# A nanobody against a phage head closure protein

The surface this nanobody covers is a short helix of a phage head closure protein, the loop that follows it, and a glutamate on a nearby strand. Each effect described here comes from comparing modelled interfaces, so structures and outcomes alike are computed rather than measured.

Target sequence: MKYKSDINTCNSGIVSIGTDKKTKTKYGGQINVKSIGDLANVHRFFFEELSKRERDFLMVSALGHSLSMKIKIPFNTLVKSKQYAVIGKDLFTISYIDHDKYCENLFLYLESVTKDE

Starting nanobody: EVQLVESGGGLVRAGGSLRLSCAASLRTSDSSSRAMGWFRQDPGKEREFVAAINWNNGRTSYPDSVKGRFTISKDNARNAVYLQMNNLKPEDTAVYYCAVVVLHLSTGEFEEYWGQGTQVTVSS

The predicted pose of the binder on its target:
């Protein structure tokens, strides 16, 4: 019986992470975050996309969210849950953050922001 | 501590429908947050996420492969979840597993429990 391994290309690139600017209209209404331009305190990291495990979906669901993407970035103290992440044109919220044993990496659990309509 | 019993699997023709059920044991569960869901697995492959529902707020989630065809729902009185599977395709053939994750709000810890699985076979 021949052995054949499945090899998937890893997705990697730059993620931009920031907070809601809380921009207001001239009438006092607040603009919802739709793109990177709506973010303040933006920091950029190289990321590697990780495979989503079965427990990840239920864990994120138990937190009240859904899981769209799981990524790894270098460990830091700047990134917090409930901040926004942008990869290319795609906008996400950070639902949960974990780290490895020796604090070398952060694991970000991302939920896609659904466009109105 | 939590036991899960799946039912409702079987053989169905392509385009047909099936409804899976998963009942959790009646033992007292933590009053913390929890989610229940469905996964499926072909022999020799990793389990694939199918659906989840947050027990407290009812929010559901699905992968694109089943979105619009599958619907997860819950029954609080029976402590059960259901998976309504419509417009079934041969590629939906798999063993379907029920699972629950409990988030203990006091400690922030997660616990997970899995059912034994139920076979779904979709013929051409």
């Amino acid at each position: 019986m021949k052995y054949k391994s499945d090899i998937n290309t890893c997705n990697s690139g730059i993620v931009s992470i920031g907070t809601d600017k809380k921009t207001k209209t001239k009438y006092g209404g607040q603009i919802n975050v739709k793109s990177i331009g709506d973010l303040a305190n933006v920091h950029r990291f190289f990321f590697e996309e990780l495979s989503k495990r079965e427990r990840d979906f239920l864990m994120v669901s138990a937190l009240g969210h859904s899981l769209s993407m799981k990524i790894k970035i270098p460990f830091n103290t700047l990134v917090k849950s409930k901040q926004y992440a942008v990869i290319g044109k795609d906008l996400f919220t950070i639902s949960y953050i974990d780290h490895d044993k020796y604090c070398e990496n952060l694991f970000l659990y991302l939920e896609s922001v659904t466009k109105d309509e | 501590e939590v036991q899960l019993v799946e039912s409702g699997g079987g053989l169905v023709r392509a385009g047909g429908s099936l409804r899976l059920s998963c009942a959790a044991s009646l033992r007292t569960s933590d009053s913390s947050s929890r989610a229940m869901g469905w996964f499926r697995q072909d022999p020799g492959k990793e389990r694939e996420f199918v659906a989840a529902i947050n027990w407290n707020n009812g929010r559901t989630s699905y992968p694109d492969s089943v979105k619009g065809r599958f619907t997860i729902s819950k029954d609080n009185a029976r402590n059960a979840v259901y998976l309504q599977m419509n417009n079934l395709k041969p590629e939906d053939t798999a063993v379907y597993y029920c699972a629950v994750v409990v988030l203990h709000l006091s400690t922030g810890e997660f616990e997970e429990y899995w059912g034994q699985g139920t076979q779904v076979t979709v013929s051409s």

Residues are numbered sequentially along each chain, not by an antibody scheme. Every substitution is in the binder, and each mutant is built on and compared with the baseline, the best design so far.

## Valine in place of Ile53, tyrosine in place of Arg59, asparagine in place of Val101

Together, these substitutions push predicted binding downward. In the baseline, Arg59 of CDR2 forms a salt bridge with target Glu111, hydrogen-bonds to its Gly64 backbone and rests against its His65. Val101 of CDR3 packs against target Leu58, while Ile53 only grazes target Ser61. The mutant has no reliable pose, but losing the charge and making a hydrophobic contact polar are both plausible costs.

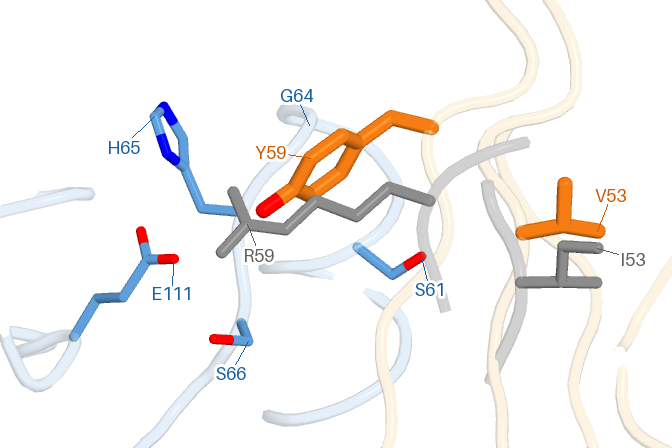
Tyr59 and Val53 near target Ser61, Gly64, His65 and Glu111, with old side chains gray, new ones orange and target residues blue. Dashes in these pictures mark polar contacts in a single prediction; the description keeps to bonds found in a majority of the models.

## Isoleucine in place of Ser33, arginine in place of Leu105, threonine in place of Phe110

Were the binder to take on this trio, the expected result would be a loss of binding. Ser33 of CDR1 hydrogen-bonds to the target's Ala62 backbone, Leu105 has no steady partner, and Phe110 of CDR3 covers target Met59 and Leu63. Small, polar threonine may cover that pair poorly, though the mutant's placement is uncertain and no substitution is isolated.

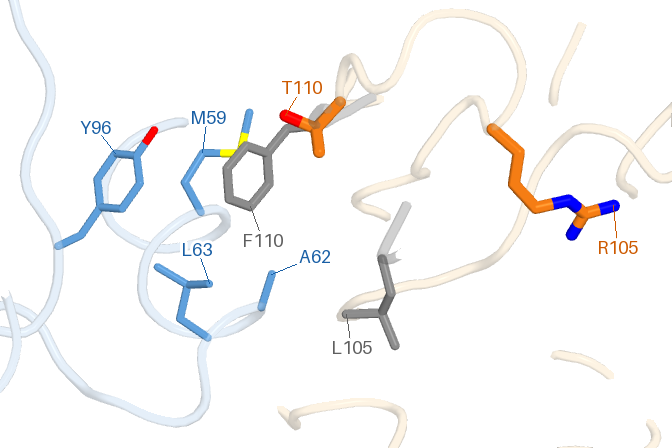
Thr110 and Arg105, with target Met59, Ala62, Leu63 and Tyr96.

## Proline in place of Ala99

According to the prediction, Pro99 makes the binder worse at holding the target. Ala99 hardly reaches target Leu58, so lost contact explains little. Proline may instead distort the backbone at the base of CDR3, but no dependable pose shows this.

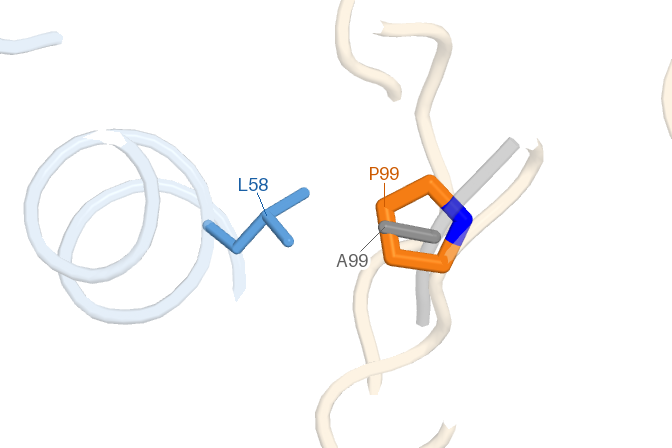
Pro99 with target Leu58.

## Leucine in place of Ser31, tyrosine in place of Phe110

The binder bearing Leu31 and Tyr110 is predicted to stick less well than the baseline. Ser31 of CDR1 makes no lasting contact. Tyrosine adds a hydroxyl to the ring lying on target Met59 and Leu63, which may suit those nonpolar neighbours poorly. The mutant's own contacts are unresolved.

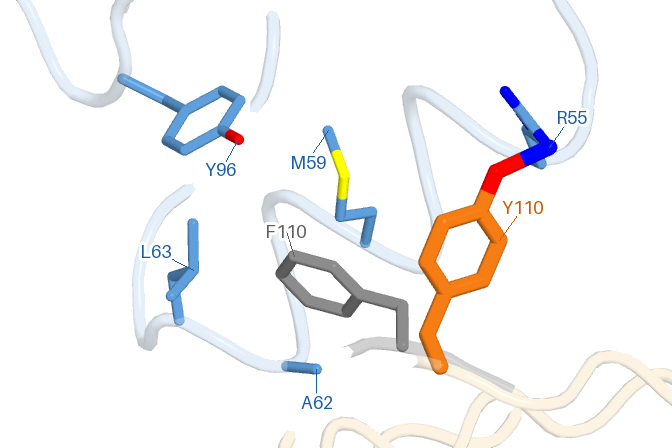
Tyr110 with target Arg55, Met59, Leu63 and neighbours.

## Glutamine in place of Gly37, leucine in place of Ile53, isoleucine in place of Leu103

Once these three are in the sequence, computed affinity is lower. Gly37 and Ile53 only brush target Leu58 and Ser61, respectively, while Leu103 packs against target Leu63. Glutamine may crowd the helix, or isoleucine's branching may fit badly; without a trustworthy pose, the cause stays open.

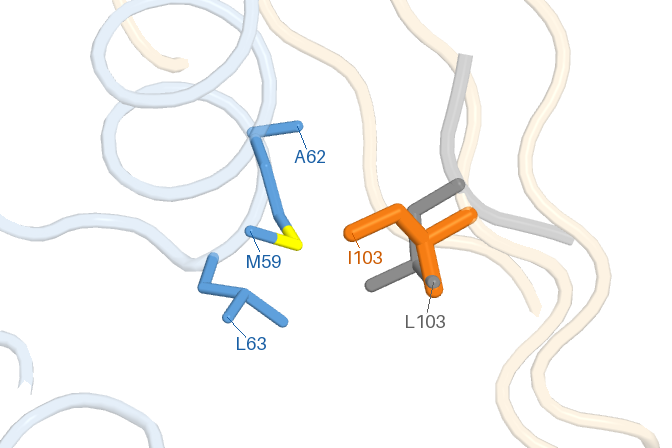
Ile103 with target Met59, Ala62 and Leu63.

## Lysine in place of Arg59, tyrosine in place of Val101

With Lys59 and Tyr101, predicted affinity improves over the baseline. Lysine keeps the salt bridge to target Glu111 and the packing on its His65, giving up the Gly64 hydrogen bond. Where valine reached only target Leu58, tyrosine spreads across Arg55, Leu58, Met59 and Ala62 of the helix. Binder Phe110 meanwhile trades target Met59 and Leu63 for Arg55.

The broad ring is a likely source of the gain, though the substitutions are not separated. Both carry forward into the new baseline.

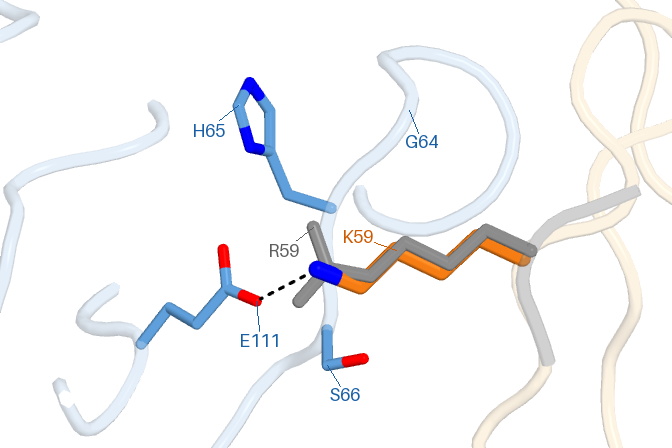
Lys59 with target Gly64, His65, Ser66 and Glu111.

## Phenylalanine in place of Arg34, serine in place of Ala35, valine in place of Asn54

This combination pushes modelled binding sharply downward. Arg34 scarcely meets target Ala62, but Ala35 sits against target Ser61 and Ala62, and Asn54 hydrogen-bonds to both their backbones. Valine's side chain cannot make those bonds, and serine adds polarity to a close contact. Either could matter; the mutant cannot be placed with confidence.

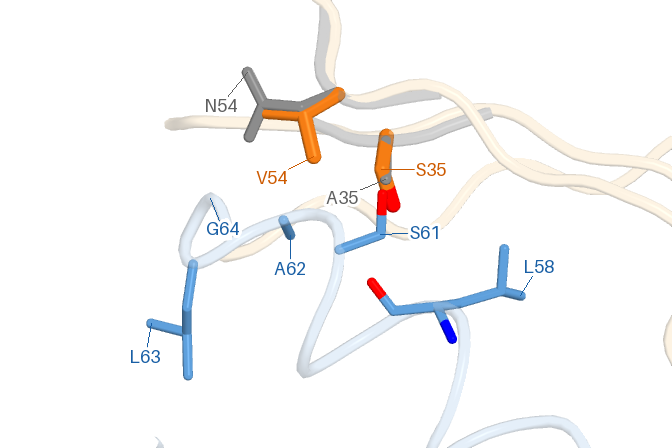
Val54 and Ser35 laid onto the baseline pose, near target Leu58, Ser61 and Ala62.

## Phenylalanine in place of Tyr101

Were the binder to adopt Phe101, predicted binding would weaken. Only a hydroxyl is removed from the ring spanning target Arg55, Leu58, Met59 and Ala62, yet no reliable pose remains. Tyr101 shows no hydrogen bond to the target, so the contacts do not explain this preference.

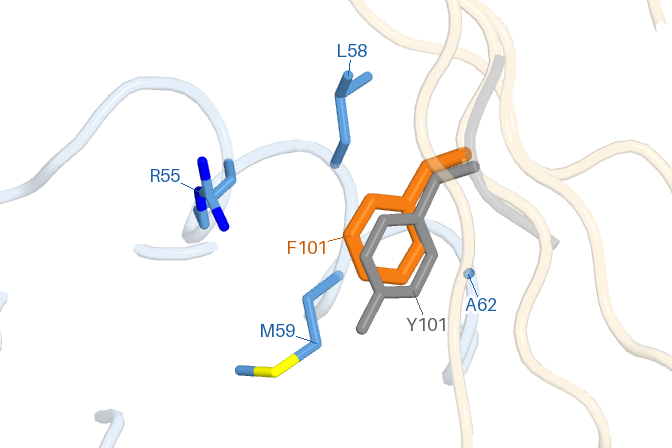
Phe101 with target Arg55, Leu58, Met59 and Ala62.

## Proline in place of Leu103, isoleucine in place of Phe110

According to the prediction, Pro103 and Ile110 make the binder far worse at holding the target. Leu103 now only skims target Leu63, while Phe110 lies against target Arg55. The mutant's geometry is uncertain, but proline could bend CDR3, and isoleucine offers arginine no flat face.

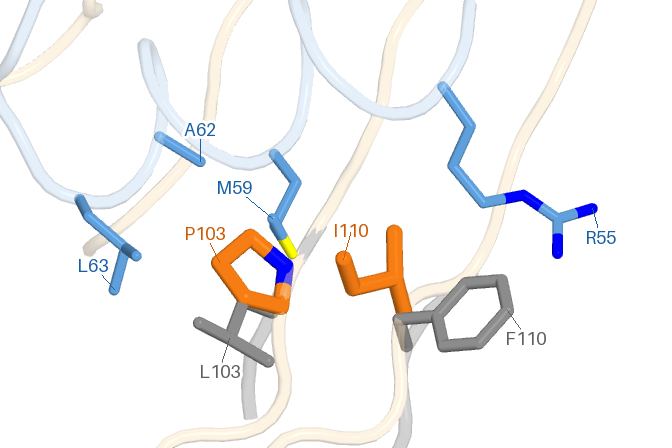
Ile110 and Pro103 laid onto the baseline pose, near target Arg55, Met59 and Leu63.

## Leucine in place of Phe110

The binder bearing Leu110 is expected to stick much less well than the baseline, and yields no convincing pose. This single substitution suggests that hydrophobicity is not enough beside target Arg55. An aromatic ring probably lies better along arginine's long, flat-ended side chain.

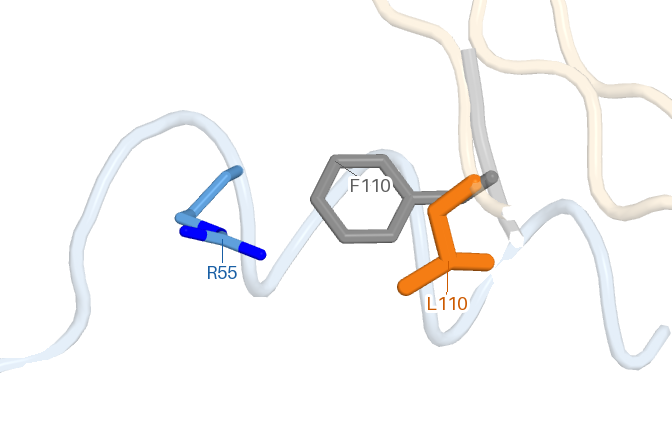
Leu110 with target Arg55.

## Leucine in place of Ser31, valine in place of Ala52, tyrosine in place of Phe110

Once Leu31, Val52 and Tyr110 are in the sequence, predicted affinity is much higher. Ala52 of CDR2 barely reaches target Ser61, whereas the larger valine packs against both that residue and target Leu58. Tyr110 keeps the packing on target Arg55 and adds a hydrogen bond to it. Binder Ala99 also settles against target Leu58; Leu31, like serine, has no steady contact.

Leu31 and Tyr110 fared worse as a pair on the starting design. The difference may lie in Val52, in the ring now facing arginine, or both. All three join the baseline.

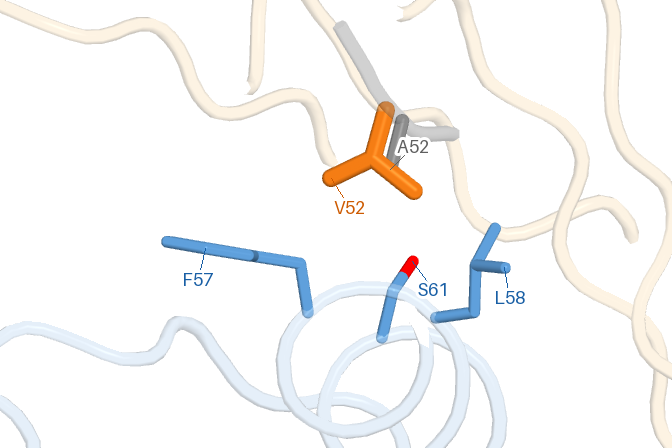
Val52 with target Phe57, Leu58 and Ser61.

## Valine in place of Ala35, arginine in place of Lys59, valine in place of Tyr101

With this set, computed affinity is greatly diminished versus the baseline, and the pose is unresolved. Arginine could still pair with target Glu111, as it does in the starting design. Likelier costs are the lost ring across target Arg55, Leu58, Met59 and Ala62, and extra bulk where Ala35 meets target Ser61 and Ala62.

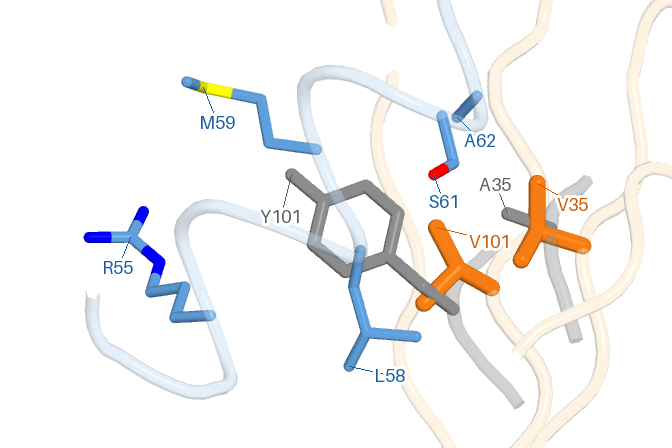
Val101 and Val35 with target Arg55, Leu58, Met59, Ser61 and Ala62.

## Leucine in place of Arg34

Leu34 leaves predicted binding essentially where it is. Both side chains only graze target Ala62, although neighbouring binder Ser33 gains some packing there. The charge appears dispensable, but the baseline keeps Arg34.

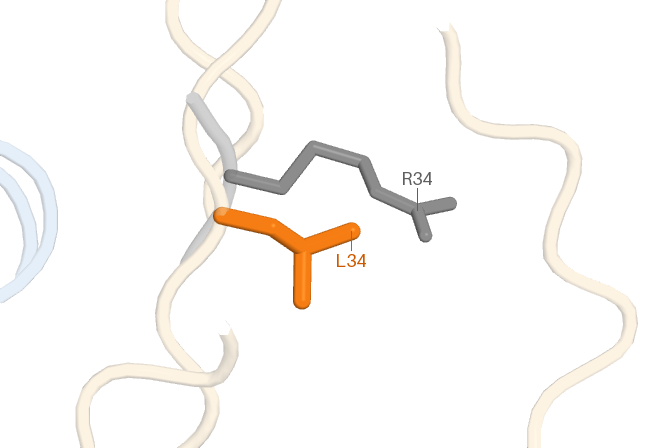
Leu34, with no target residue close enough to draw.

## Methionine in place of Ser33, isoleucine in place of Ala35, glutamine in place of Lys59

Were the binder to take on these substitutions, the modelled result would be a large loss of binding. Methionine removes serine's hydrogen bond to the target's Ala62 backbone, isoleucine may crowd target Ser61 and Ala62, and neutral glutamine cannot form the salt bridge with target Glu111. No credible pose emerges, and their shares cannot be separated.

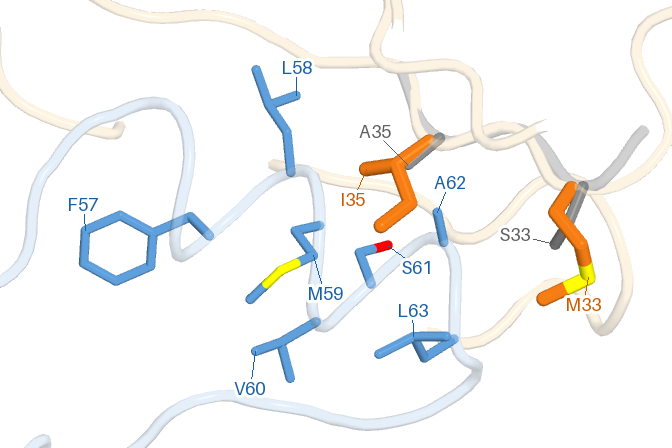
Ile35 and Met33 laid onto the baseline pose, beside target residues Phe57 to Leu63.

## Isoleucine in place of Ser33

According to the prediction, Ile33 makes the binder better at holding the target. It loses serine's hydrogen bond to target Ala62 and finds no steady contact of its own. Binder Asn54 also loses its bond to that residue, and Tyr110 exchanges its earlier hydrogen bond and packing with target Arg55 for a hydrogen bond from its own backbone.

These contacts do not explain the gain, which may reflect a change in loop shape. Ile33 is kept, and is evidently not harmful in every setting, despite appearing in an earlier weaker mutant.

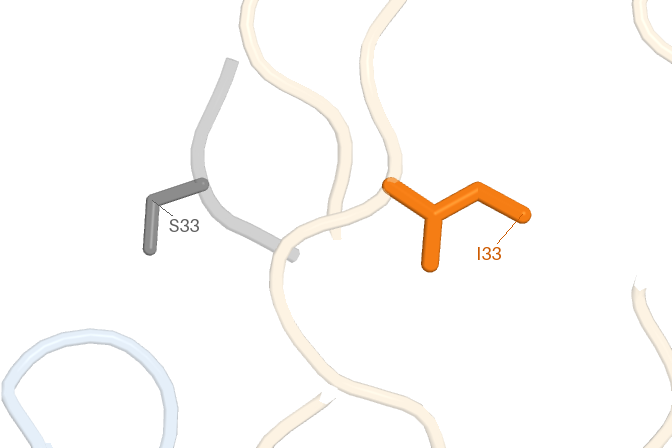
Ile33, with the previous binder laid onto the new pose and no target residue close enough to draw.

## The final design

The best design carries Leu31, Ile33, Val52, Lys59, Tyr101 and Tyr110. It is predicted to bind far better than the start, with moderate confidence in the modelled interface.

Final nanobody: EVQLVESGGGLVRAGGSLRLSCAASLRTSDLSIRAMGWFRQDPGKEREFVAVINWNNGKTSYPDSVKGRFTISKDNARNAVYLQMNNLKPEDTAVYYCAVYVLHLSTGEYEEYWGQGTQVTVSS

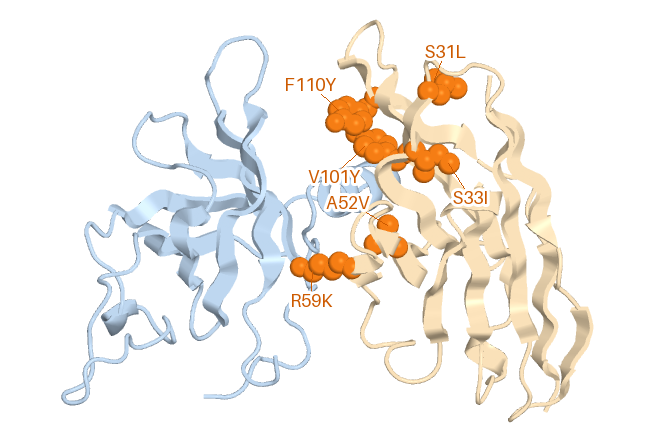
The final complex, with the target pale blue, the binder pale orange and side chains that differ from the start as orange spheres.

## What the predictions favor

The predictions favor broad, mostly nonpolar cover of the target helix. Binder Tyr101 spans its Arg55, Leu58, Met59 and Ala62, and even phenylalanine does less well there. Val52 and Ala99 close around target Leu58, while the untested framework residues Phe39, Arg47, Phe49 and Trp114 together cover target Glu54, Phe57 and Leu58.

Polar anchors flank this patch. Target Arg55 pairs with binder Glu112 and appears to prefer an aromatic residue at binder position 110. At the other end, binder Asn54 hydrogen-bonds to target Ser61, and a positive charge at binder position 59 meets target Glu111. In CDR1, isoleucine is favored over serine at position 33, and leucine is tolerated at 34.

The predictions argue against proline at binder position 99 and leucine at 110. Less certainly, since these appear only in combinations, they discourage proline at 103, a neutral residue at 59, and replacing Asn54 or the small Ala35.